How does a small protein grip a helix whose exposed face is largely alanine and valine, with one bulky tryptophan and acidic side chains near both ends? Covering nonpolar atoms takes a close fit, while pairing charges means competing with water. That is the problem posed by this site on ADP-ribose pyrophosphatase from Hyphomicrobium, approached here with a minibinder of 67 residues and four helices.

Target sequence: MPRDAHDEACPILHDTAHRTGPWPRAAASAVLFRGESVLLVERGSDPDAGHWSLPGGTIEAGETAEEAARREAHEETGLYGHMEGLAGVYDVIDRDDNGNVVLHYVIACYFGSAVDGQPRPASDVRQAEFVALDKLQDLRLTNGTRCVIEKAWQLLAADVAQAVAKASERE

Starting binder: SMSRRSQLEILAGFLRRLLRRTSDPEERRMYEEAIRDVEAMLRGTGDEEALIRLVNSPEMKEAFQRR

Co-folded model of the target and the binder:
């Protein structure tokens, strides 16, 4: 059976156009925290319908990867982020039964904190929510999402601790 | 840039997560003390100098660098 008993086509970017290349393509995503929760989106389109992922998408000509991460977070959730840095660069590679590459995104993942406000889902997003880190196991996450979140969390916590440690020097 | 309230909320969250993941009594006491200090700061009753010393302690620095 297909995943979740759906047998609809698998339009990760909503049509077959993303399968025609050229590959690889550049994308960016945002890991935005509020307290011990992270901003996630539930995808509304198959094959990932019902799966949760980071806000993100293709980098447009003329923008930096960080700008793309910020823009995609806003487009999909209505929220901007204060970006602190790069969590990492990750590959998503799909192959057909013959081993041919049929999709390859190189994804730059930026981390930071979300601005105040409530997320509102938009675009192909069914829901947008801050999810407690200890509740991530209750969600169906797209592959690799948990690892990126954990890495970003550690990096953000280190940056915050350093900022707090230096507070008396500024005053 | 990130507000001080947001920084303290993130720090508290990180510490609570560390506390839930350790069974070592010494580490648990250390994290509990740190959480109390951060929560007092969030309430406006905290001792900033005590928090700065705690965050700069070798044990806490190691915790923030651990993966």
């Amino acid at each position: 059976m297909p995943r979740d008993a759906h047998d609809e086509a698998c339009p990760i970017l909503h049509d077959t156009a993303h399968r025609t290349g050229p590959w690889p393509r550049a994308a960016a995503s945002a890991v935005l925290f509020r307290g011990e929760s992270v901003l996630l989106v539930e995808r509304g389109s198959d094959p990932d319908a019902g799966h949760w992922s980071l806000p993100g998408g293709t980098i447009e000509a003329g923008e930096t990867a960080e700008e793309a991460a910020r823009r995609e977070a806003h487009e999909e959730t209505g929220l901007y982020g204060h970006m602190e840095g790069l969590a990492g660069v990750y590959d998503v590679i799909d192959r057909d039964d013959n081993g041919n590459v049929v999709l390859h995104y190189v994804i730059a993942c930026y981390f930071g904190s979300a601005v105040d406000g409530q997320p509102r889902p938009a675009s192909d997003v069914r829901q947008a929510e801050f999810v407690a880190l200890d509740k991530l196991q209750d969600l169906r996450l797209t592959n690799g999402t948990r690892c990126v979140i954990e890495k970003a969390w550690q990096l953000l916590a280190a940056d915050v601790a350093q900022a707090v440690a230096k507070a008396s020097e500024r005053e | 840039s990130m507000s001080r309230r947001s920084q303290l909320e993130i720090l508290a969250g990180f510490l609570r997560r560390l506390l839930r993941r350790t069974s070592d009594p010494e580490e648990r006491r250390m994290y509990e003390e740190a959480i109390r200090d951060v929560e007092a700061m969030l309430r406006g009753t905290g001792d900033e100098e005590a928090l700065i010393r705690l965050v700069n302690s070798p044990e806490m620095k190691e915790a923030f660098q651990r993966r």

All structures and binding changes described here are a computational model's predictions, not experimental observations. Each trial makes one or more substitutions in the reference, the best design so far, and is compared with it. The starting binder is the first reference.

## Trial 1: R16 and E48

Binder R16, in helix 1, forms a salt bridge with target E36, while binder E48, in helix 3, grazes target A167. What does R16->Q + E48->L do?

Predicted binding is reduced, and the reference stands. Q16 only brushes target E36, and L48 hardly reaches target E171. Losing the salt bridge is a plausible cause, though the two substitutions cannot be judged separately.

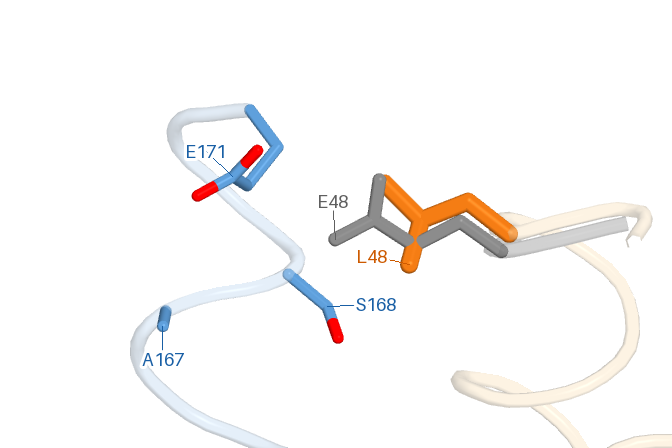
E48->L with target A167, S168 and E171, showing the old side chain in gray, the new one in orange and target residues in blue. In every panel, a dashed line is a polar contact in that particular model; the text goes by what most predictions agree on, which may be fewer bonds.

## Trial 2: L15

Binder L15 lies in helix 1 and makes no lasting contact with the target. Does L15->F matter?

It brings a predicted gain and becomes part of the reference. F15 has no stable target contact either, but binder L11 now rests against target V160. The larger ring may adjust the binder's own packing and so change how helix 1 meets the target.

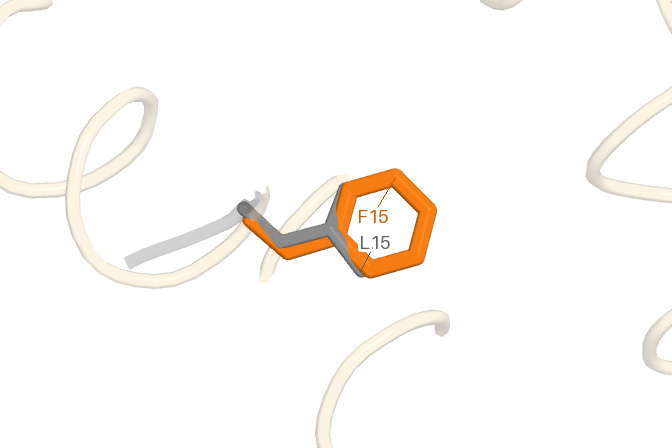
L15->F, with no target residue near enough to draw.

## Trial 3: L11

Binder L11, in helix 1, lies against target V160. What happens when L11->F puts an aromatic ring there?

The predicted loss is large, so leucine stays. F11 touches target V160, A161 and V164, so contacts alone do not explain the result. The rigid ring may be too bulky to let the two helices settle together.

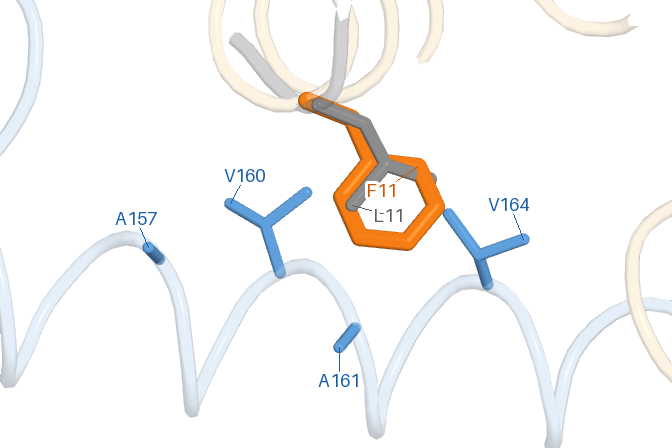
L11->F with target A157, V160, A161 and V164.

## Trial 4: N56 and Q65

Binder N56, in helix 3, skims target A165, and binder Q65, in helix 4, skims target Q154. How does N56->R + Q65->A fare?

Predicted binding is essentially unchanged, and neither substitution is kept. R56 forms a hydrogen bond to the backbone of target A165 and a salt bridge with target E169, while A65 still skims target Q154. Binder L51 loses its contact with target V164. That loss may offset the new bonds, or they may be worth little in competition with water.

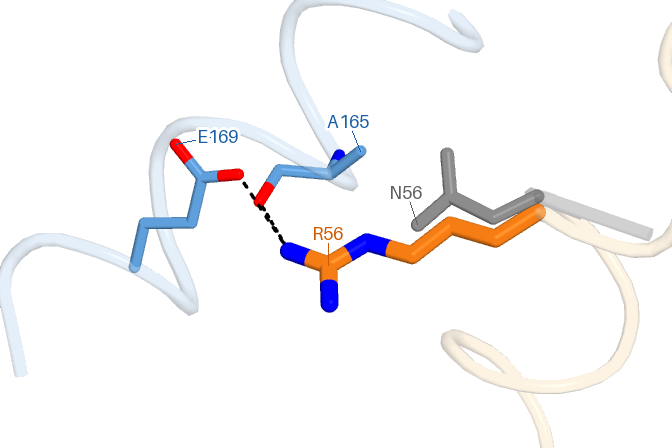
N56->R with target A165 and E169.

## Trial 5: L11

Isoleucine has the same atoms as leucine but branches closer to the backbone. With binder L11 resting on target V160, what follows from L11->I?

This substitution is predicted to diminish binding sharply, and the reference holds. I11 still meets target V160, but binder S1 loses a backbone hydrogen bond to target H82, and binder M2 leaves target E84. Taken with the phenylalanine result, this suggests that position 11 depends on leucine's particular shape as well as its nonpolar character.

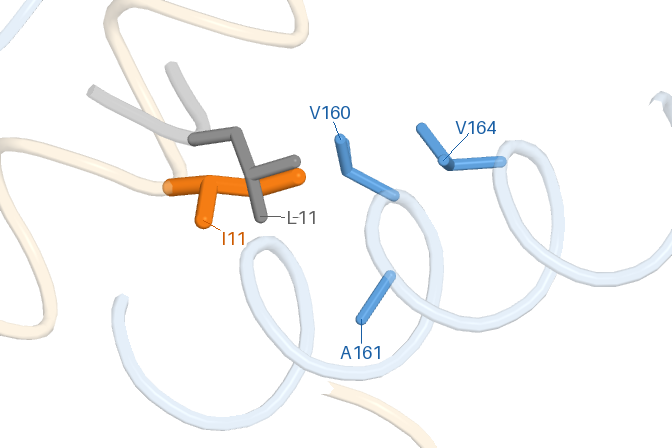
L11->I with target V160, A161 and V164.

## Trial 6: R17

Binder R17, in helix 1, leans on target L133 and forms a salt bridge with target E150. What comes of exchanging its charge for a ring with R17->W?

The variant comes out ahead in the prediction and is the new reference. W17 lies against target E150, W153 and Q154, while binder R21 takes over the salt bridge to E150. Binder S1 and M2 lose their respective contacts with target H82 and E84. The broad indole probably helps by covering the surface around the target's tryptophan while the nearby acid keeps a partner.

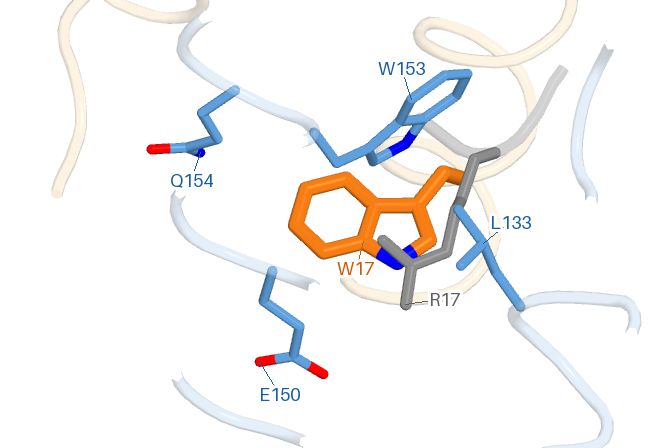
R17->W with target L133, E150, W153 and Q154.

## Trial 7: I10

Binder I10, in helix 1, sits among target W153, L156 and V160. How does this nonpolar patch receive I10->Y?

The change is expected to reduce affinity and is dropped. Y10 keeps target W153 and L156 and reaches G35, but gives up V160. Binder W17 also loses target Q154, and binder R21 comes close to the like charge of target R146. The long, polar-tipped ring probably fits less well and shifts its neighbours.

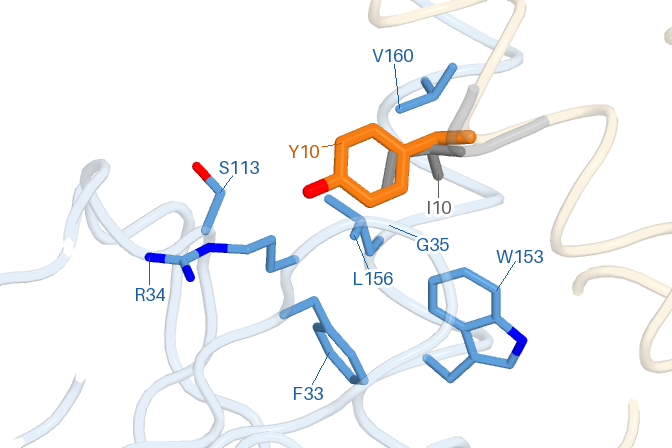
I10->Y with nearby target residues, including G35, W153, L156 and V160.

## Trial 8: S57

Binder S57 occupies a loop and has no regular partner on the target. What is the effect of adding a charge with S57->R?

The prediction is about level, so serine remains. R57 finds no lasting partner either, which probably leaves its charge with little to do.

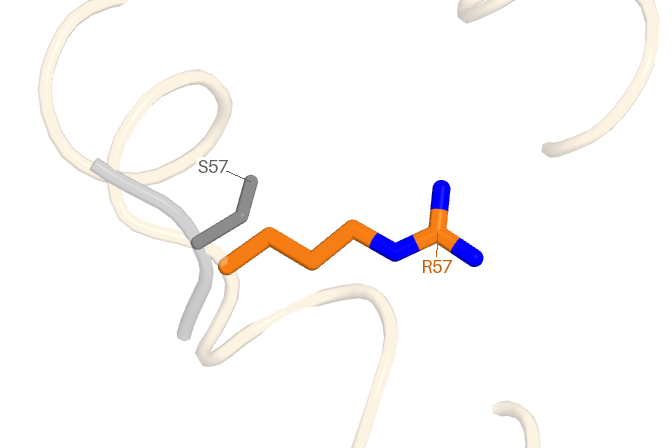
S57->R, with no target residue within drawing range.

## Trial 9: V55 and R66

Binder V55, in helix 3, rests on target A161, and binder R66, in the tail, shares a backbone hydrogen bond with target Q154. Where does V55->I + R66->G lead?

Predicted binding is improved, and both substitutions enter the reference. I55 only grazes target A161 and V164, and G66 only grazes target Q154. Elsewhere, binder Q7 gains contact with target V164, and binder A63 now makes a backbone hydrogen bond with target Q154. The benefit may come from a resettling of the interface, but neither substitution can be credited alone.

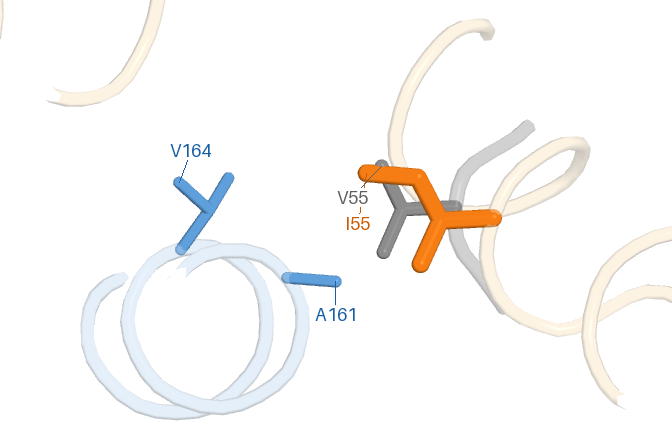
V55->I with target A161 and V164.

## Trial 10: L11 and A63

Binder L11 now covers target V160 and A161, while binder A63, in helix 4, has its backbone hydrogen bond with target Q154. What does the model make of L11->H + A63->F?

The pair falls far behind in the prediction and is discarded. H11 touches the same two residues, but F63 has no stable target contact. Binder Q7 loses target V164, while binder W17 regains target Q154. A polar ring on a nonpolar surface is a likely liability, consistent with the other replacements of L11, although the lost hydrogen bond could also contribute.

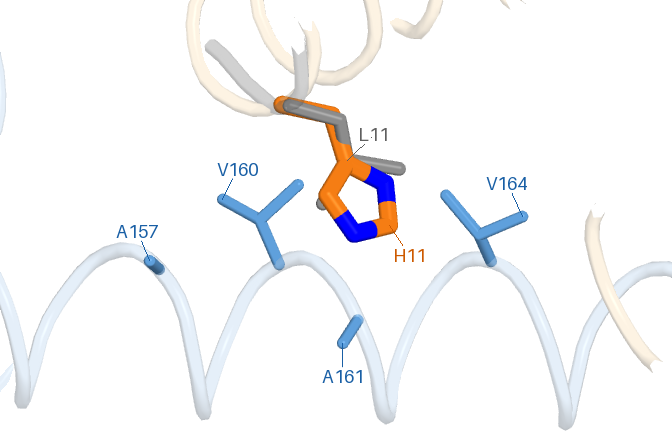
L11->H with target A157, V160, A161 and V164.

## Trial 11: M41

Binder M41, in helix 2, makes no sustained contact with the target. Does M41->L alter the prediction?

Predicted binding stays about the same, as does the reference. L41 also remains off the interface, and the binder presumably accommodates either nonpolar side chain.

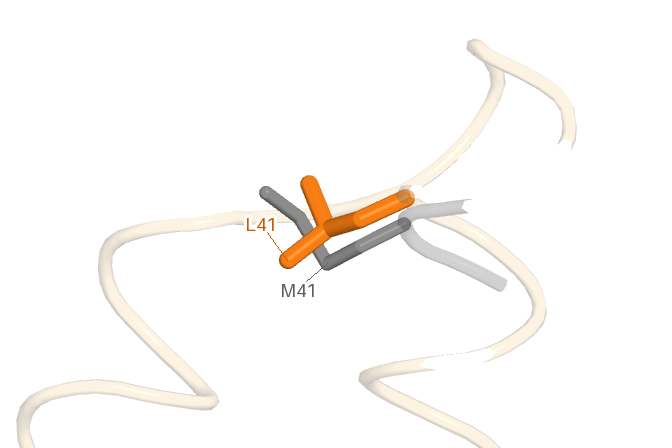
M41->L, with no target residue close enough to show.

## Trial 12: R20

Binder R20, in helix 1, forms a salt bridge with target E36 and lies against target D134. How does a different positive side chain, from R20->K, compare?

There is no clear predicted gain or loss, and arginine is retained. K20 forms its salt bridge with target D134 instead of E36, so one charge pair may simply stand in for another.

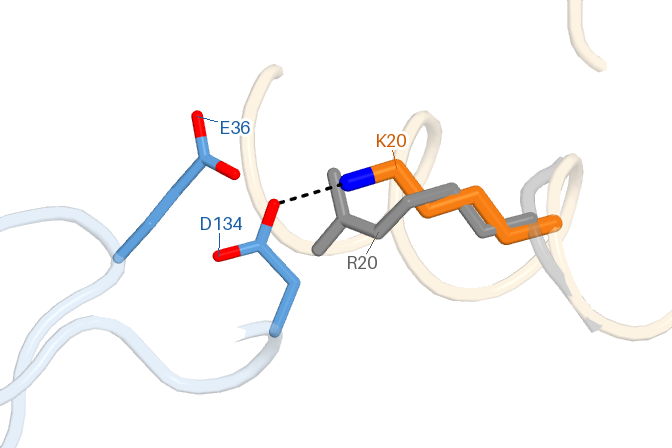
R20->K with target E36 and D134.

## Trial 13: E27

Binder E27, in helix 2, has no persistent target contact. What does shortening it with E27->D do?

Expected affinity is practically unchanged, and the substitution is left out. D27 keeps the charge and still lacks a target partner, so the interface probably senses little difference.

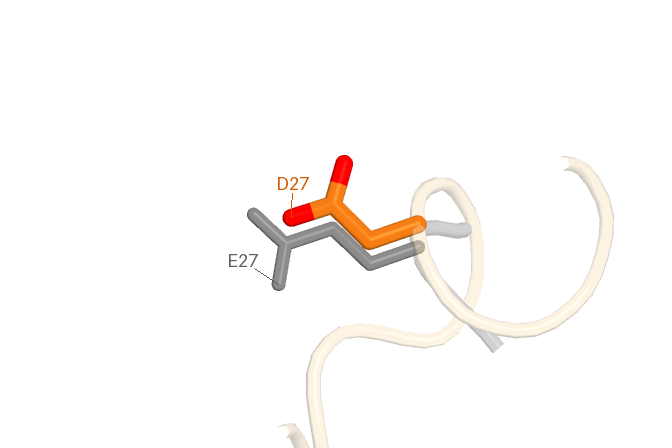
E27->D, with no target residue near enough to appear.

## Trial 14: Q7

Binder Q7, in helix 1, lies across target V160 and V164. What results from Q7->K?

The two designs are roughly tied in the prediction, so glutamine stays. K7 keeps target V160 but loses V164. Lysine's hydrocarbon stem may supply enough of the same packing.

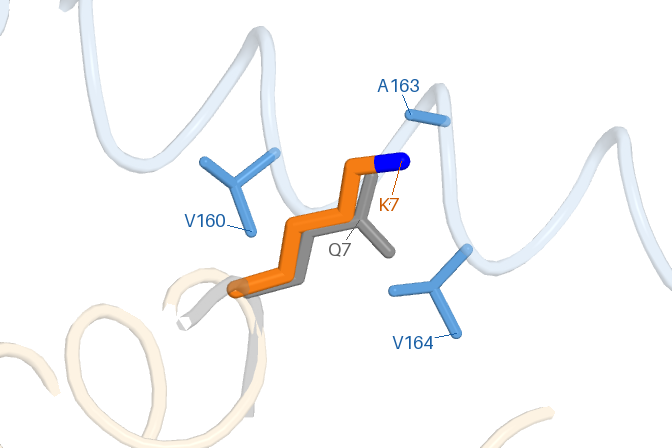
Q7->K with target V160, A163 and V164.

## Trial 15: R21

Binder R21, in helix 1, forms a salt bridge with target E150 but also sits near the positive target R146. What happens when R21->Q removes its charge?

Predicted binding hardly moves, and the reference is kept. Q21 has no lasting target contact, while binder L11 gains target V164. Removing an attraction and a repulsion together may leave the balance intact.

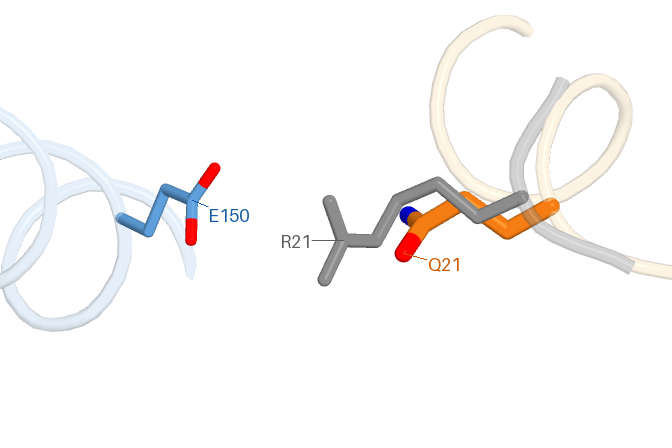
R21->Q with target E150.

## Trial 16: R20

Binder R20 still pairs with target E36 and touches target D134. What does R20->P do at this point in helix 1?

Predicted binding is about unchanged, and proline is not adopted. P20 has no stable target contact, and binder R21 loses its salt bridge with target E150. As with lysine, the result suggests that the charge pairs here contribute little. Proline usually disrupts helices, but may be tolerated this near the end of one.

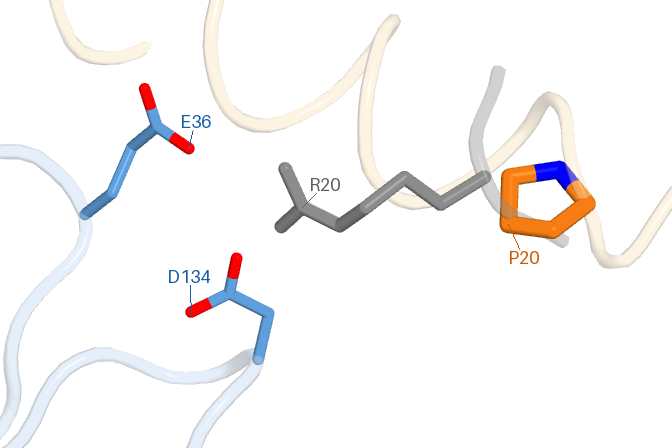
R20->P with target E36 and D134.

## Trial 17: I52 and N56

In helix 3, binder I52 rests on target A165 and S168, and binder N56 brushes target A165. How does I52->V + N56->R turn out?

Modelled affinity is much the same, so the reference stands. V52 keeps only target A165, R56 lies against target E169 and forms a salt bridge with it, and binder L11 gains target V164. As in trial 4, the bridge brings no net benefit, either because it is weak or because the accompanying substitution offsets it.

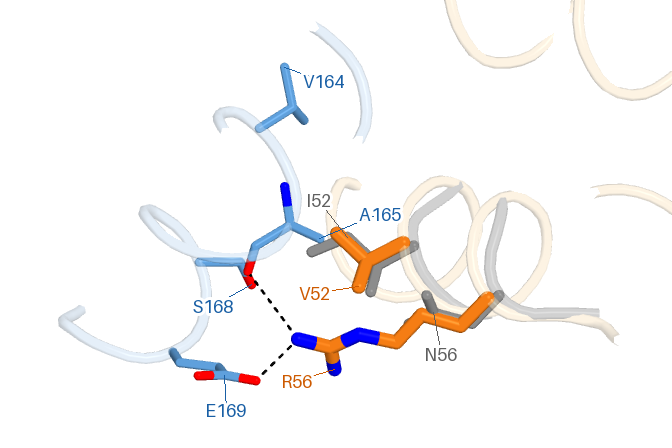
I52->V + N56->R with target V164, A165, S168 and E169.

## The resulting design

The best design overall is the reference from trial 9, carrying L15->F + R17->W + V55->I + R66->G. It comes out far ahead of the starting binder in the prediction, and its interface is modelled with confidence.

Final binder: SMSRRSQLEILAGFFRWLLRRTSDPEERRMYEEAIRDVEAMLRGTGDEEALIRLINSPEMKEAFQGR

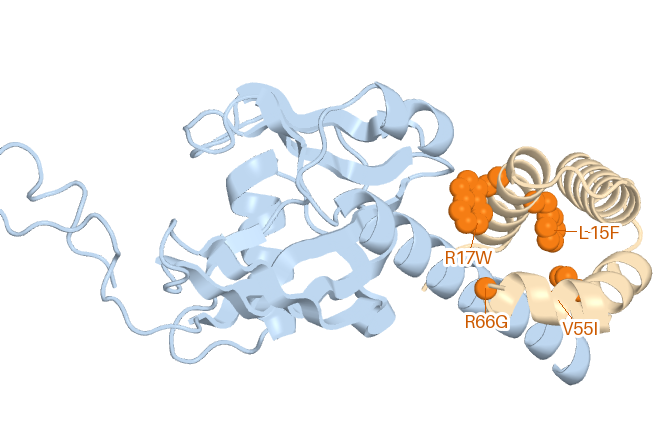
The final complex, with the target in pale blue, the binder in pale orange and side chains that differ from the start as orange spheres.

## What this target wants

The predictions favor a closely fitted nonpolar face on binder helix 1. Position 10 suits isoleucine, against target W153, L156 and V160, and position 11 suits leucine, against target V160 and A161. Position 17 does better with tryptophan than arginine, covering target L133, E150 and W153. Binder F14 and F64 extend the aromatic cover on either side of target A157, though neither is varied. Binder I52 meets target A165 and S168, and a backbone hydrogen bond links binder A63 to target Q154. The model also favors binder F15, and I55 together with G66, apparently for indirect reasons.

Charge pairs seem to matter less. Those at binder positions 20 and 21 can go with little predicted effect, and adding one at 56 gives no net gain in either pairing tried. The bridge from binder R16 to target E36 may be worth keeping, although its role is not isolated. Above all, the predictions argue against disturbing the nonpolar centre: avoid tyrosine at binder position 10, and especially a ring or a side chain branched next to the backbone at position 11.